# Refining a nanobody against an allene oxide cyclase barrel-like protein

The surface this nanobody covers is built mostly of β-strands, with hydrophobic, polar and acidic side chains. It belongs to the target, an allene oxide cyclase barrel-like domain-containing protein from Propionibacteriales. All structures and binding effects here are computed predictions, not experimental findings.

Target sequence: MTAVLGSAAAVCAFSIPAASANSPAQHFVQDATGDVLDCGSVVYSITSGSIKLVLHEGTSASGNTNVTGTVTTQAVVAKDEAGNVYSVRGTEWFGATENAQQGTFQATFTAELQVVAKGSGRVDNVKVMEHITIVNDNVNEFDFGTCVAP

Starting nanobody: QVQLQESGGGLVQAGGSLRLSCAASGQILGIVIMGWFRQAPGKEREFVALIFWFFDRTYYADSVQGRFTISRDNAETTVYLQMNSLKPEDTAVYYCAAGSLFRISYRGDLSYWGQGTQVTVSS

Structure prediction before any mutation:
Amino acid sequence: MTAVLGSAAAVCAFSIPAASANSPAQHFVQDATGDVLDCGSVVYSITSGSIKLVLHEGTSASGNTNVTGTVTTQAVVAKDEAGNVYSVRGTEWFGATENAQQGTFQATFTAELQVVAKGSGRVDNVKVMEHITIVNDNVNEFDFGTCVAP
Amino acid sequence: QVQLQESGGGLVQAGGSLRLSCAASGQILGIVIMGWFRQAPGKEREFVALIFWFFDRTYYADSVQGRFTISRDNAETTVYLQMNSLKPEDTAVYYCAAGSLFRISYRGDLSYWGQGTQVTVSS
Repeated sequence: MTAVLGSAAAVCAFSIPAASANSPAQHFVQDATGDVLDCGSVVYSITSGSIKLVLHEGTSASGNTNVTGTVTTQAVVAKDEAGNVYSVRGTEWFGATENAQQGTFQATFTAELQVVAKGSGRVDNVKVMEHITIVNDNVNEFDFGTCVAP
Repeated sequence: QVQLQESGGGLVQAGGSLRLSCAASGQILGIVIMGWFRQAPGKEREFVALIFWFFDRTYYADSVQGRFTISRDNAETTVYLQMNSLKPEDTAVYYCAAGSLFRISYRGDLSYWGQGTQVTVSS
């Protein structure tokens, strides 16, 4: 029993008020086995490893809600269709903002992942950017992602 | 290689309710975003509802705000669209869509789409 007679006021004294304030970072680790990097002409299938996701959520003084996250590969191994083996290294970022006063939502996803063959170095570079904007009932998407083929 | 399967469409009287389901299978780890879109005959596809998977954050088109609710089942990687107070203008094929960490979008759209489920709301 951490707080025997804890009221809502006592709980607020130990934590930042509501989720609209800065929340503690949330950490997740997920097995990445079976995931796919689809570069169109080349498909890399993840055979082992994991991803670590770190999320932050906060609310600005103006009332905007912001979420940011990073995704980092941890010992990710992939194979191509011919069975060649690679390591996959890098970071993905995403950020999302909701403007409650304007009724808008934006999200940006960016990634730079290197596909590395042992003894050969980087053989591919997965570089993706997507920006999603929702204004009322409209979704606008832009895809700047490219795979740099080996 | 994410497969999305919609279900729950059908014919309903105005003022009625339907619940759509979208089950994801295949490489479902890393799904970041899922949502619903719809397309009525002769119209362009339009956004209906969106859920950001990791923060359980939802967004709705104005035309459905307060009537439709998107939700998810964490155990099954399934997204639901509860549609209440249905109107004839809600008649459309409803599509589930998703983006994942390694392939969020393709050709300017979310990377994965279901085949759609018909919803028809009669007067």

Each design is made from and compared with the template, the best binder so far. Numbering runs sequentially along each chain, not by an antibody scheme.

## Design 1: F55H, L101Y, F102I, S105M

Computed against the starting template, F55H in CDR2 with L101Y, F102I and S105M in CDR3 is negative for binding. Neither binder can be placed reliably on the target, so contacts offer no explanation. The changes are dropped.

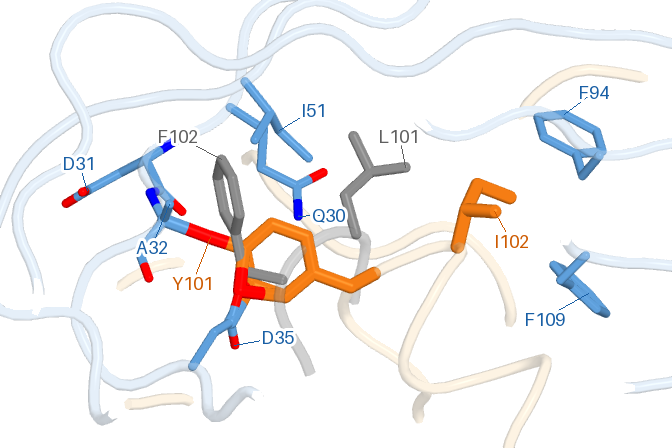
L101Y and F102I near target Ile51, Phe94 and Phe109, with old side chains overlaid in gray, new ones in orange and target residues in blue. Each close-up shows one of several predicted models, with close polar atoms joined by dashes; the text follows the consensus of the predictions, so the two can differ.

## Design 2: F54L, R103K

All told, the F54L, R103K variant is predicted to bind more weakly. CDR2 loses an aromatic ring and CDR3 keeps its positive charge, but the docking is too uncertain to show which swap matters. The template stays.

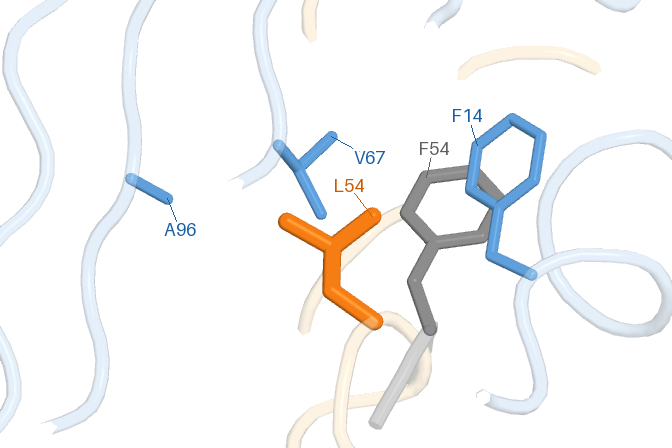
F54L near target Phe14, Val67 and Ala96.

## Design 3: L29F, G30Y, F55N, L110I

This variant combines L29F, G30Y, F55N and L110I, and its modelled binding is weaker than the template's. CDR1 gains aromatic bulk, CDR2 becomes more polar and a CDR3 side chain changes shape. No dependable pose emerges, and nothing is kept.

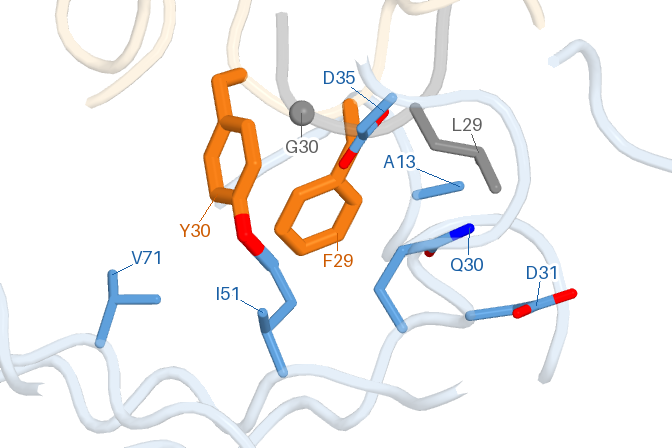
L29F and G30Y near target Gln30, Asp35 and Ile51.

## Design 4: L110Y

For this binder, L110Y is expected to hinder binding. A larger, hydroxyl-bearing ring replaces leucine in CDR3, but its partners, if any, are unresolved. Leucine stays.

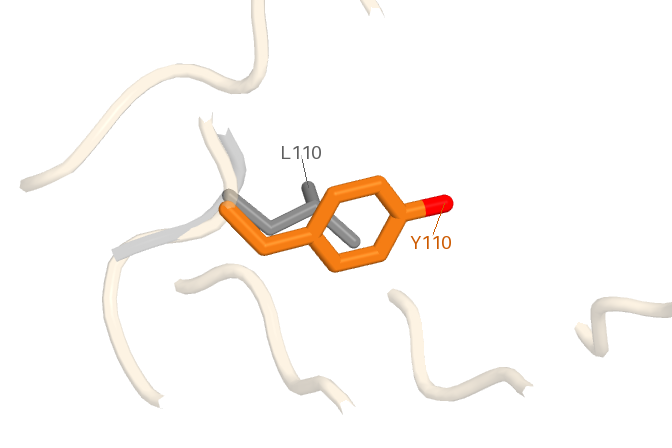
L110Y, with no target residue near enough to draw.

## Design 5: L29Y, L101M

Computed against the template, L29Y in CDR1 with L101M in CDR3 is flat for binding. Both positions remain largely hydrophobic, and the binder's placement is still unsettled. The template is unchanged.

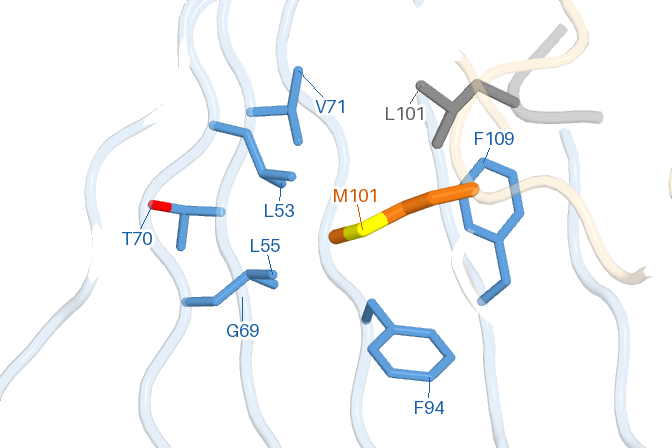
L101M near target Val71, Phe94 and Phe109.

## Design 6: G99K

Overall, the G99K variant is predicted to bind more strongly. The binder now takes a well-defined pose. Where glycine has no side chain, CDR3 Lys99 lies against target Phe109 and Glu130 and forms salt bridges with target Glu130 and Glu141. Lysine probably fits because its hydrocarbon stem can rest on the ring while its charged tip reaches the acids. This becomes the template.

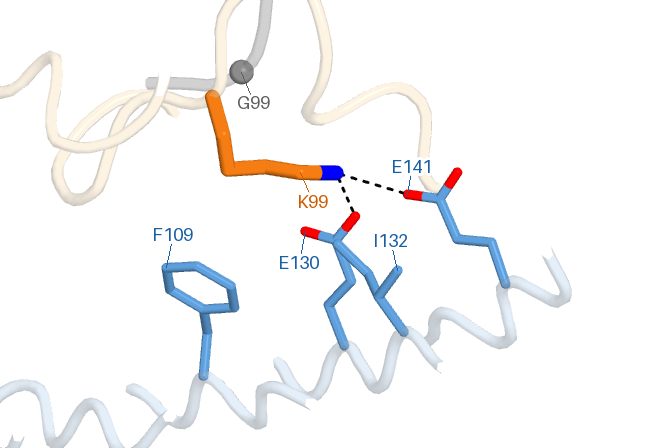
G99K near target Phe109, Glu130 and Glu141.

## Design 7: L29I, F55V

Next come L29I and F55V, and predicted binding is weaker than the template's. In CDR1, Ile29 keeps target Gln30 but loses Ala32. In CDR2, Phe55 spans target Gln26, Leu55, His56, Glu57 and Val67, whereas valine reaches only Val67. The pose shifts, and hydrogen bonds to target Gly103 and Asp137 disappear. Reduced coverage is a plausible cause, and both changes are dropped.

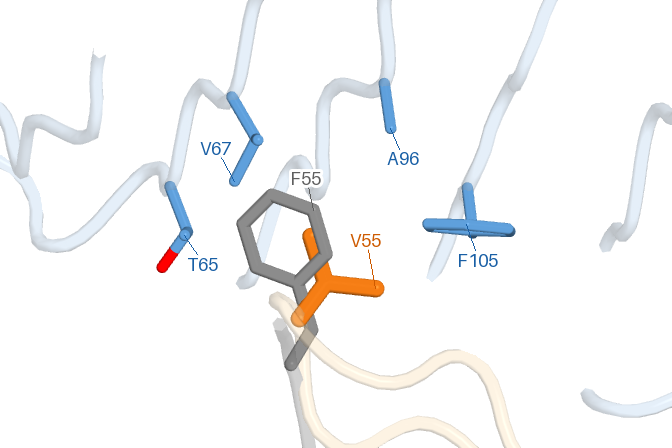
F55V near target Thr65, Val67 and Phe105.

## Design 8: D109S, L110F

For this binder, D109S with L110F is modelled as binding-neutral. In CDR3, Asp109 only grazes target Asp143, while serine hydrogen-bonds to target Glu141. Binder position 110 trades target Val128 and Glu130 for Ile132. Gains and losses may cancel, and the template stays.

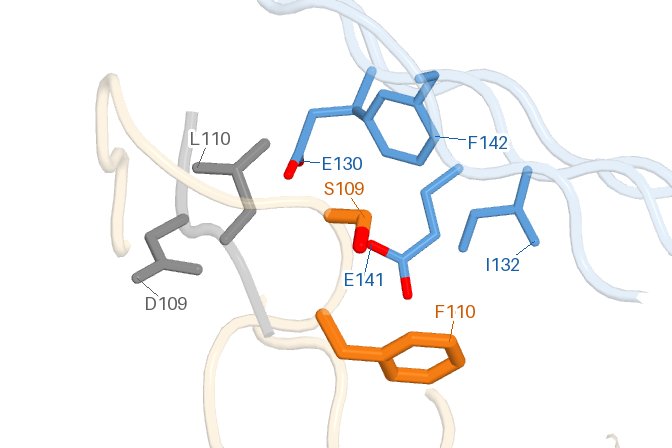
D109S and L110F near target Glu130, Ile132 and Glu141.

## Design 9: I104V, D109S

Computed against the template, I104V with D109S is positive for binding. CDR3 Val104 keeps the backbone hydrogen bond to target Asp38 and the packing against target Val126 and Val128, but loses Leu37 and Leu113. Binder Ser109 lightly brushes target Glu130, Glu141 and Asp143. Removing a negative charge beside these acids may ease repulsion, although neither change is tested alone. Both enter the template.

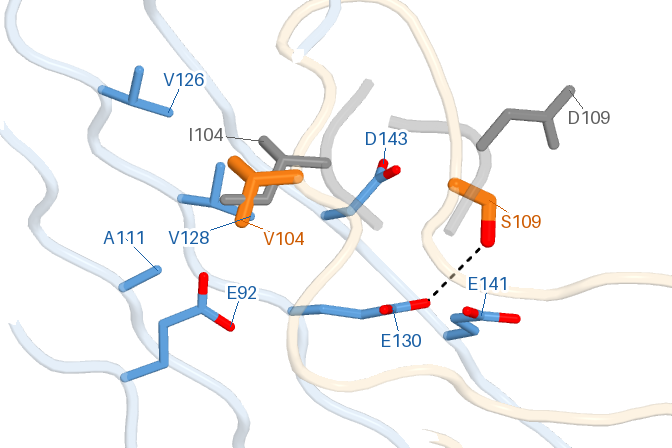
I104V and D109S near target Val126, Val128, Glu141 and Asp143.

## Design 10: L50I, L101H

All told, the L50I, L101H variant is predicted to bind far more weakly. CDR2 position 50 contacts target Phe105 either way. CDR3 Leu101 sits against target Val71, Phe94 and Phe109, whereas histidine meets Glu92 instead. A polar ring probably suits that hydrophobic patch poorly, though L50I may contribute. Neither change is kept.

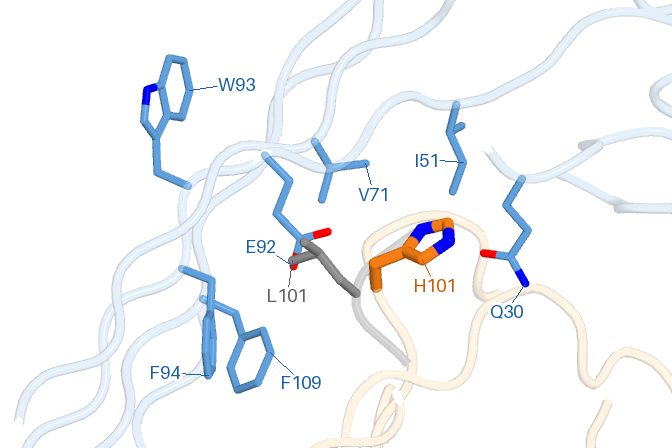
L101H near target Val71, Glu92, Phe94 and Phe109.

## Design 11: F52M

The variant assessed here is F52M, and its computed binding is weaker than the template's. Both CDR2 side chains touch target Val67, Ala96 and Phe105, so these contacts do not explain the decline. A rigid ring may fill the site better, and binder Leu29 also loses some packing. Phenylalanine stays.

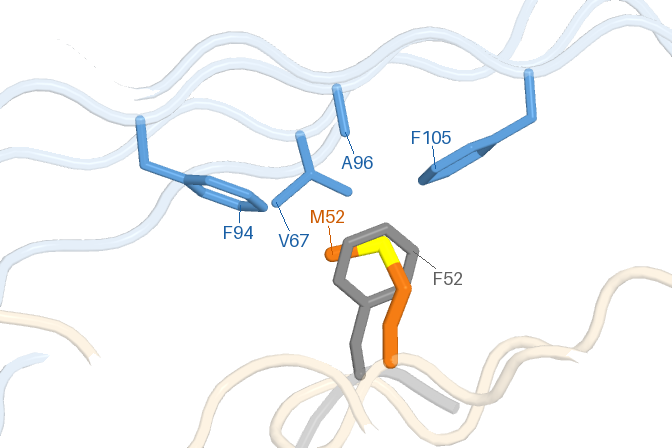
F52M near target Val67, Ala96 and Phe105.

## Design 12: G30S, V104L, G108V, S109N

Together, G30S, V104L, G108V and S109N are expected to hinder binding. CDR1 Ser30 keeps a backbone hydrogen bond to target Gln30, and CDR3 positions 108 and 109 remain peripheral. Binder Leu104 reaches target Leu37 but loses Val126, Val128 and the backbone bond to Asp38. The pose shifts and binder Leu29 sheds contacts, leaving no single clear cause. The template stays.

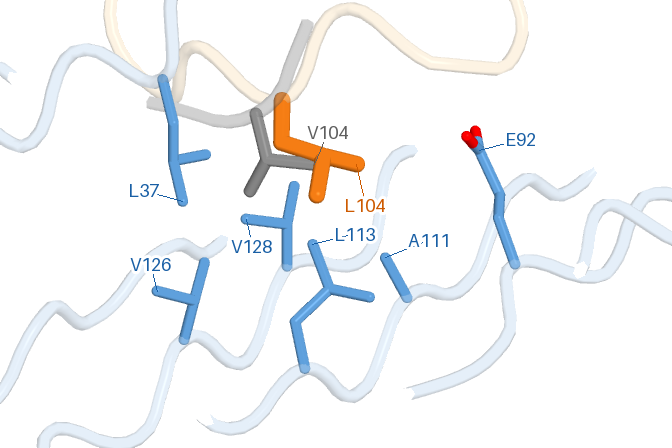
V104L near target Leu37, Val126 and Val128.

## Design 13: L29N, G30F, Y106P, L110F

Computed against the template, the combination of L29N, G30F, Y106P and L110F is positive for binding. In CDR1, Phe30 takes over Leu29's packing against target Ala32, Asp35 and Ile51, while binder Asn29 hydrogen-bonds to target Gln30 and the Asp31 backbone.

In CDR3, Pro106 gives up tyrosine's contacts with target Cys39 and Gly40, and binder Phe110 settles on target Ile132, replacing leucine's glancing contacts. The division of labor in CDR1 may help, but no change can be credited alone. All enter the template.

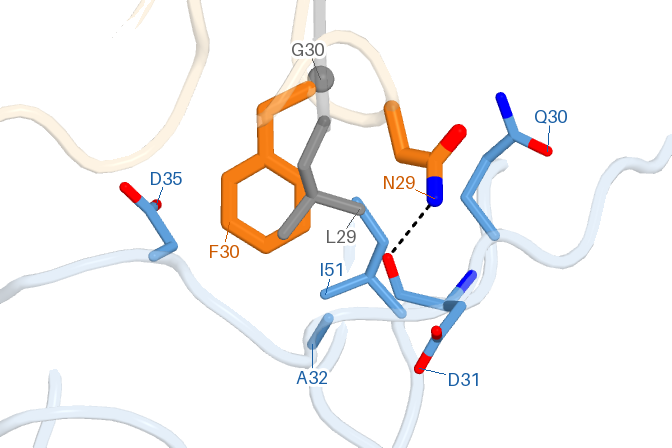
L29N and G30F near target Gln30, Asp31, Ala32, Asp35 and Ile51.

## Design 14: N29K, R57Q, Y59L, F102L

Overall, the N29K, R57Q, Y59L, F102L variant is predicted to bind far more weakly. CDR1 Lys29 loses asparagine's hydrogen bonds. In CDR2, Gln57 lacks arginine's salt bridge to target Glu57, and binder Leu59 loses target Thr104, Ile134 and the hydrogen bond to Gly103. CDR3 Leu102 keeps target Ile51 and the backbone bond to Glu92, but not the ring's packing against Val71, Thr91, Glu92 and Leu113. Any of these losses could matter, and all the changes are dropped.

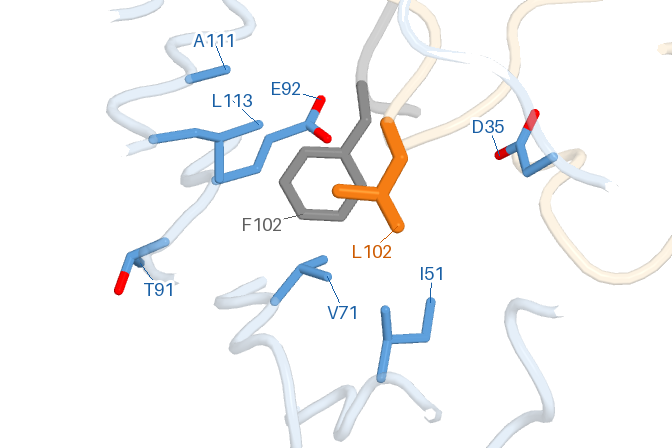
F102L near target Ile51, Val71, Glu92 and Leu113.

## Design 15: F55I, S105W

This variant pairs F55I with S105W, and its modelled binding is stronger than the template's. CDR2 Ile55 keeps target Glu57 and Val67 but loses Leu55. CDR3 Trp105 rests against target Asp38, which serine scarcely reaches. Binder Arg57 gains a hydrogen bond to target Thr65, while binder Val104 trades target Leu37 and Asp38 for Gly145. Tryptophan's broad surface may help, though the effects are not separated. Both changes are kept.

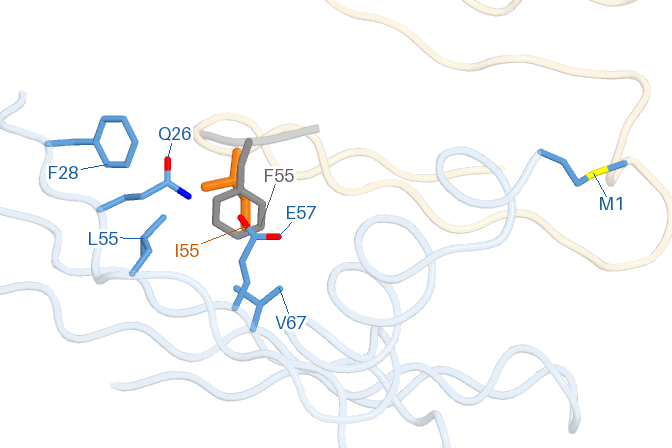
F55I near target Leu55, Glu57 and Val67.

## What this target wants from a binder

Design 15 is the best overall, with a confidently modelled interface and far better predicted binding than the start. It carries L29N, G30F, F55I, G99K, I104V, S105W, Y106P, D109S and L110F.

Final nanobody: QVQLQESGGGLVQAGGSLRLSCAASGQINFIVIMGWFRQAPGKEREFVALIFWFIDRTYYADSVQGRFTISRDNAETTVYLQMNSLKPEDTAVYYCAAKSLFRVWPRGSFSYWGQGTQVTVSS

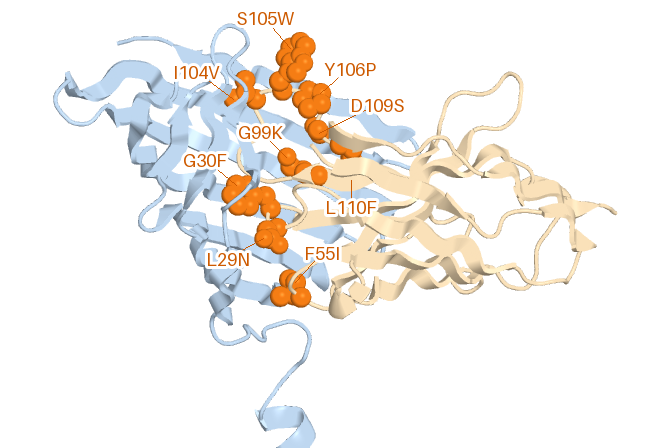
The final complex, with the target pale blue, the binder pale orange and side chains that differ from the start as orange spheres.

The predictions favor hydrophobic side chains over the target's nonpolar strand surface: binder Phe52 on target Val67 and Phe105, binder Leu101 on target Phe94 and Phe109, and binder Phe102 on target Ile51 and Val71. Binder Phe30, Trp105 and Phe110 extend the packing, though each arrives alongside other changes.

Near the target's acids, they favor well-placed positive or neutral polar groups. Binder Lys99, paired with target Glu130, is the only gain traced to a single change. Binder Arg57 and Arg107 pair with target Glu57 and Asp143, and binder Ser109 hydrogen-bonds to target Glu141. Binder Asn29 and Tyr59 bond to the target backbone.

The predictions disfavor methionine at binder position 52. With less certainty, because the changes come in groups, they also argue against polar rings at binder position 101, smaller side chains at 102, and stripping away the polar contacts of 29, 57 and 59.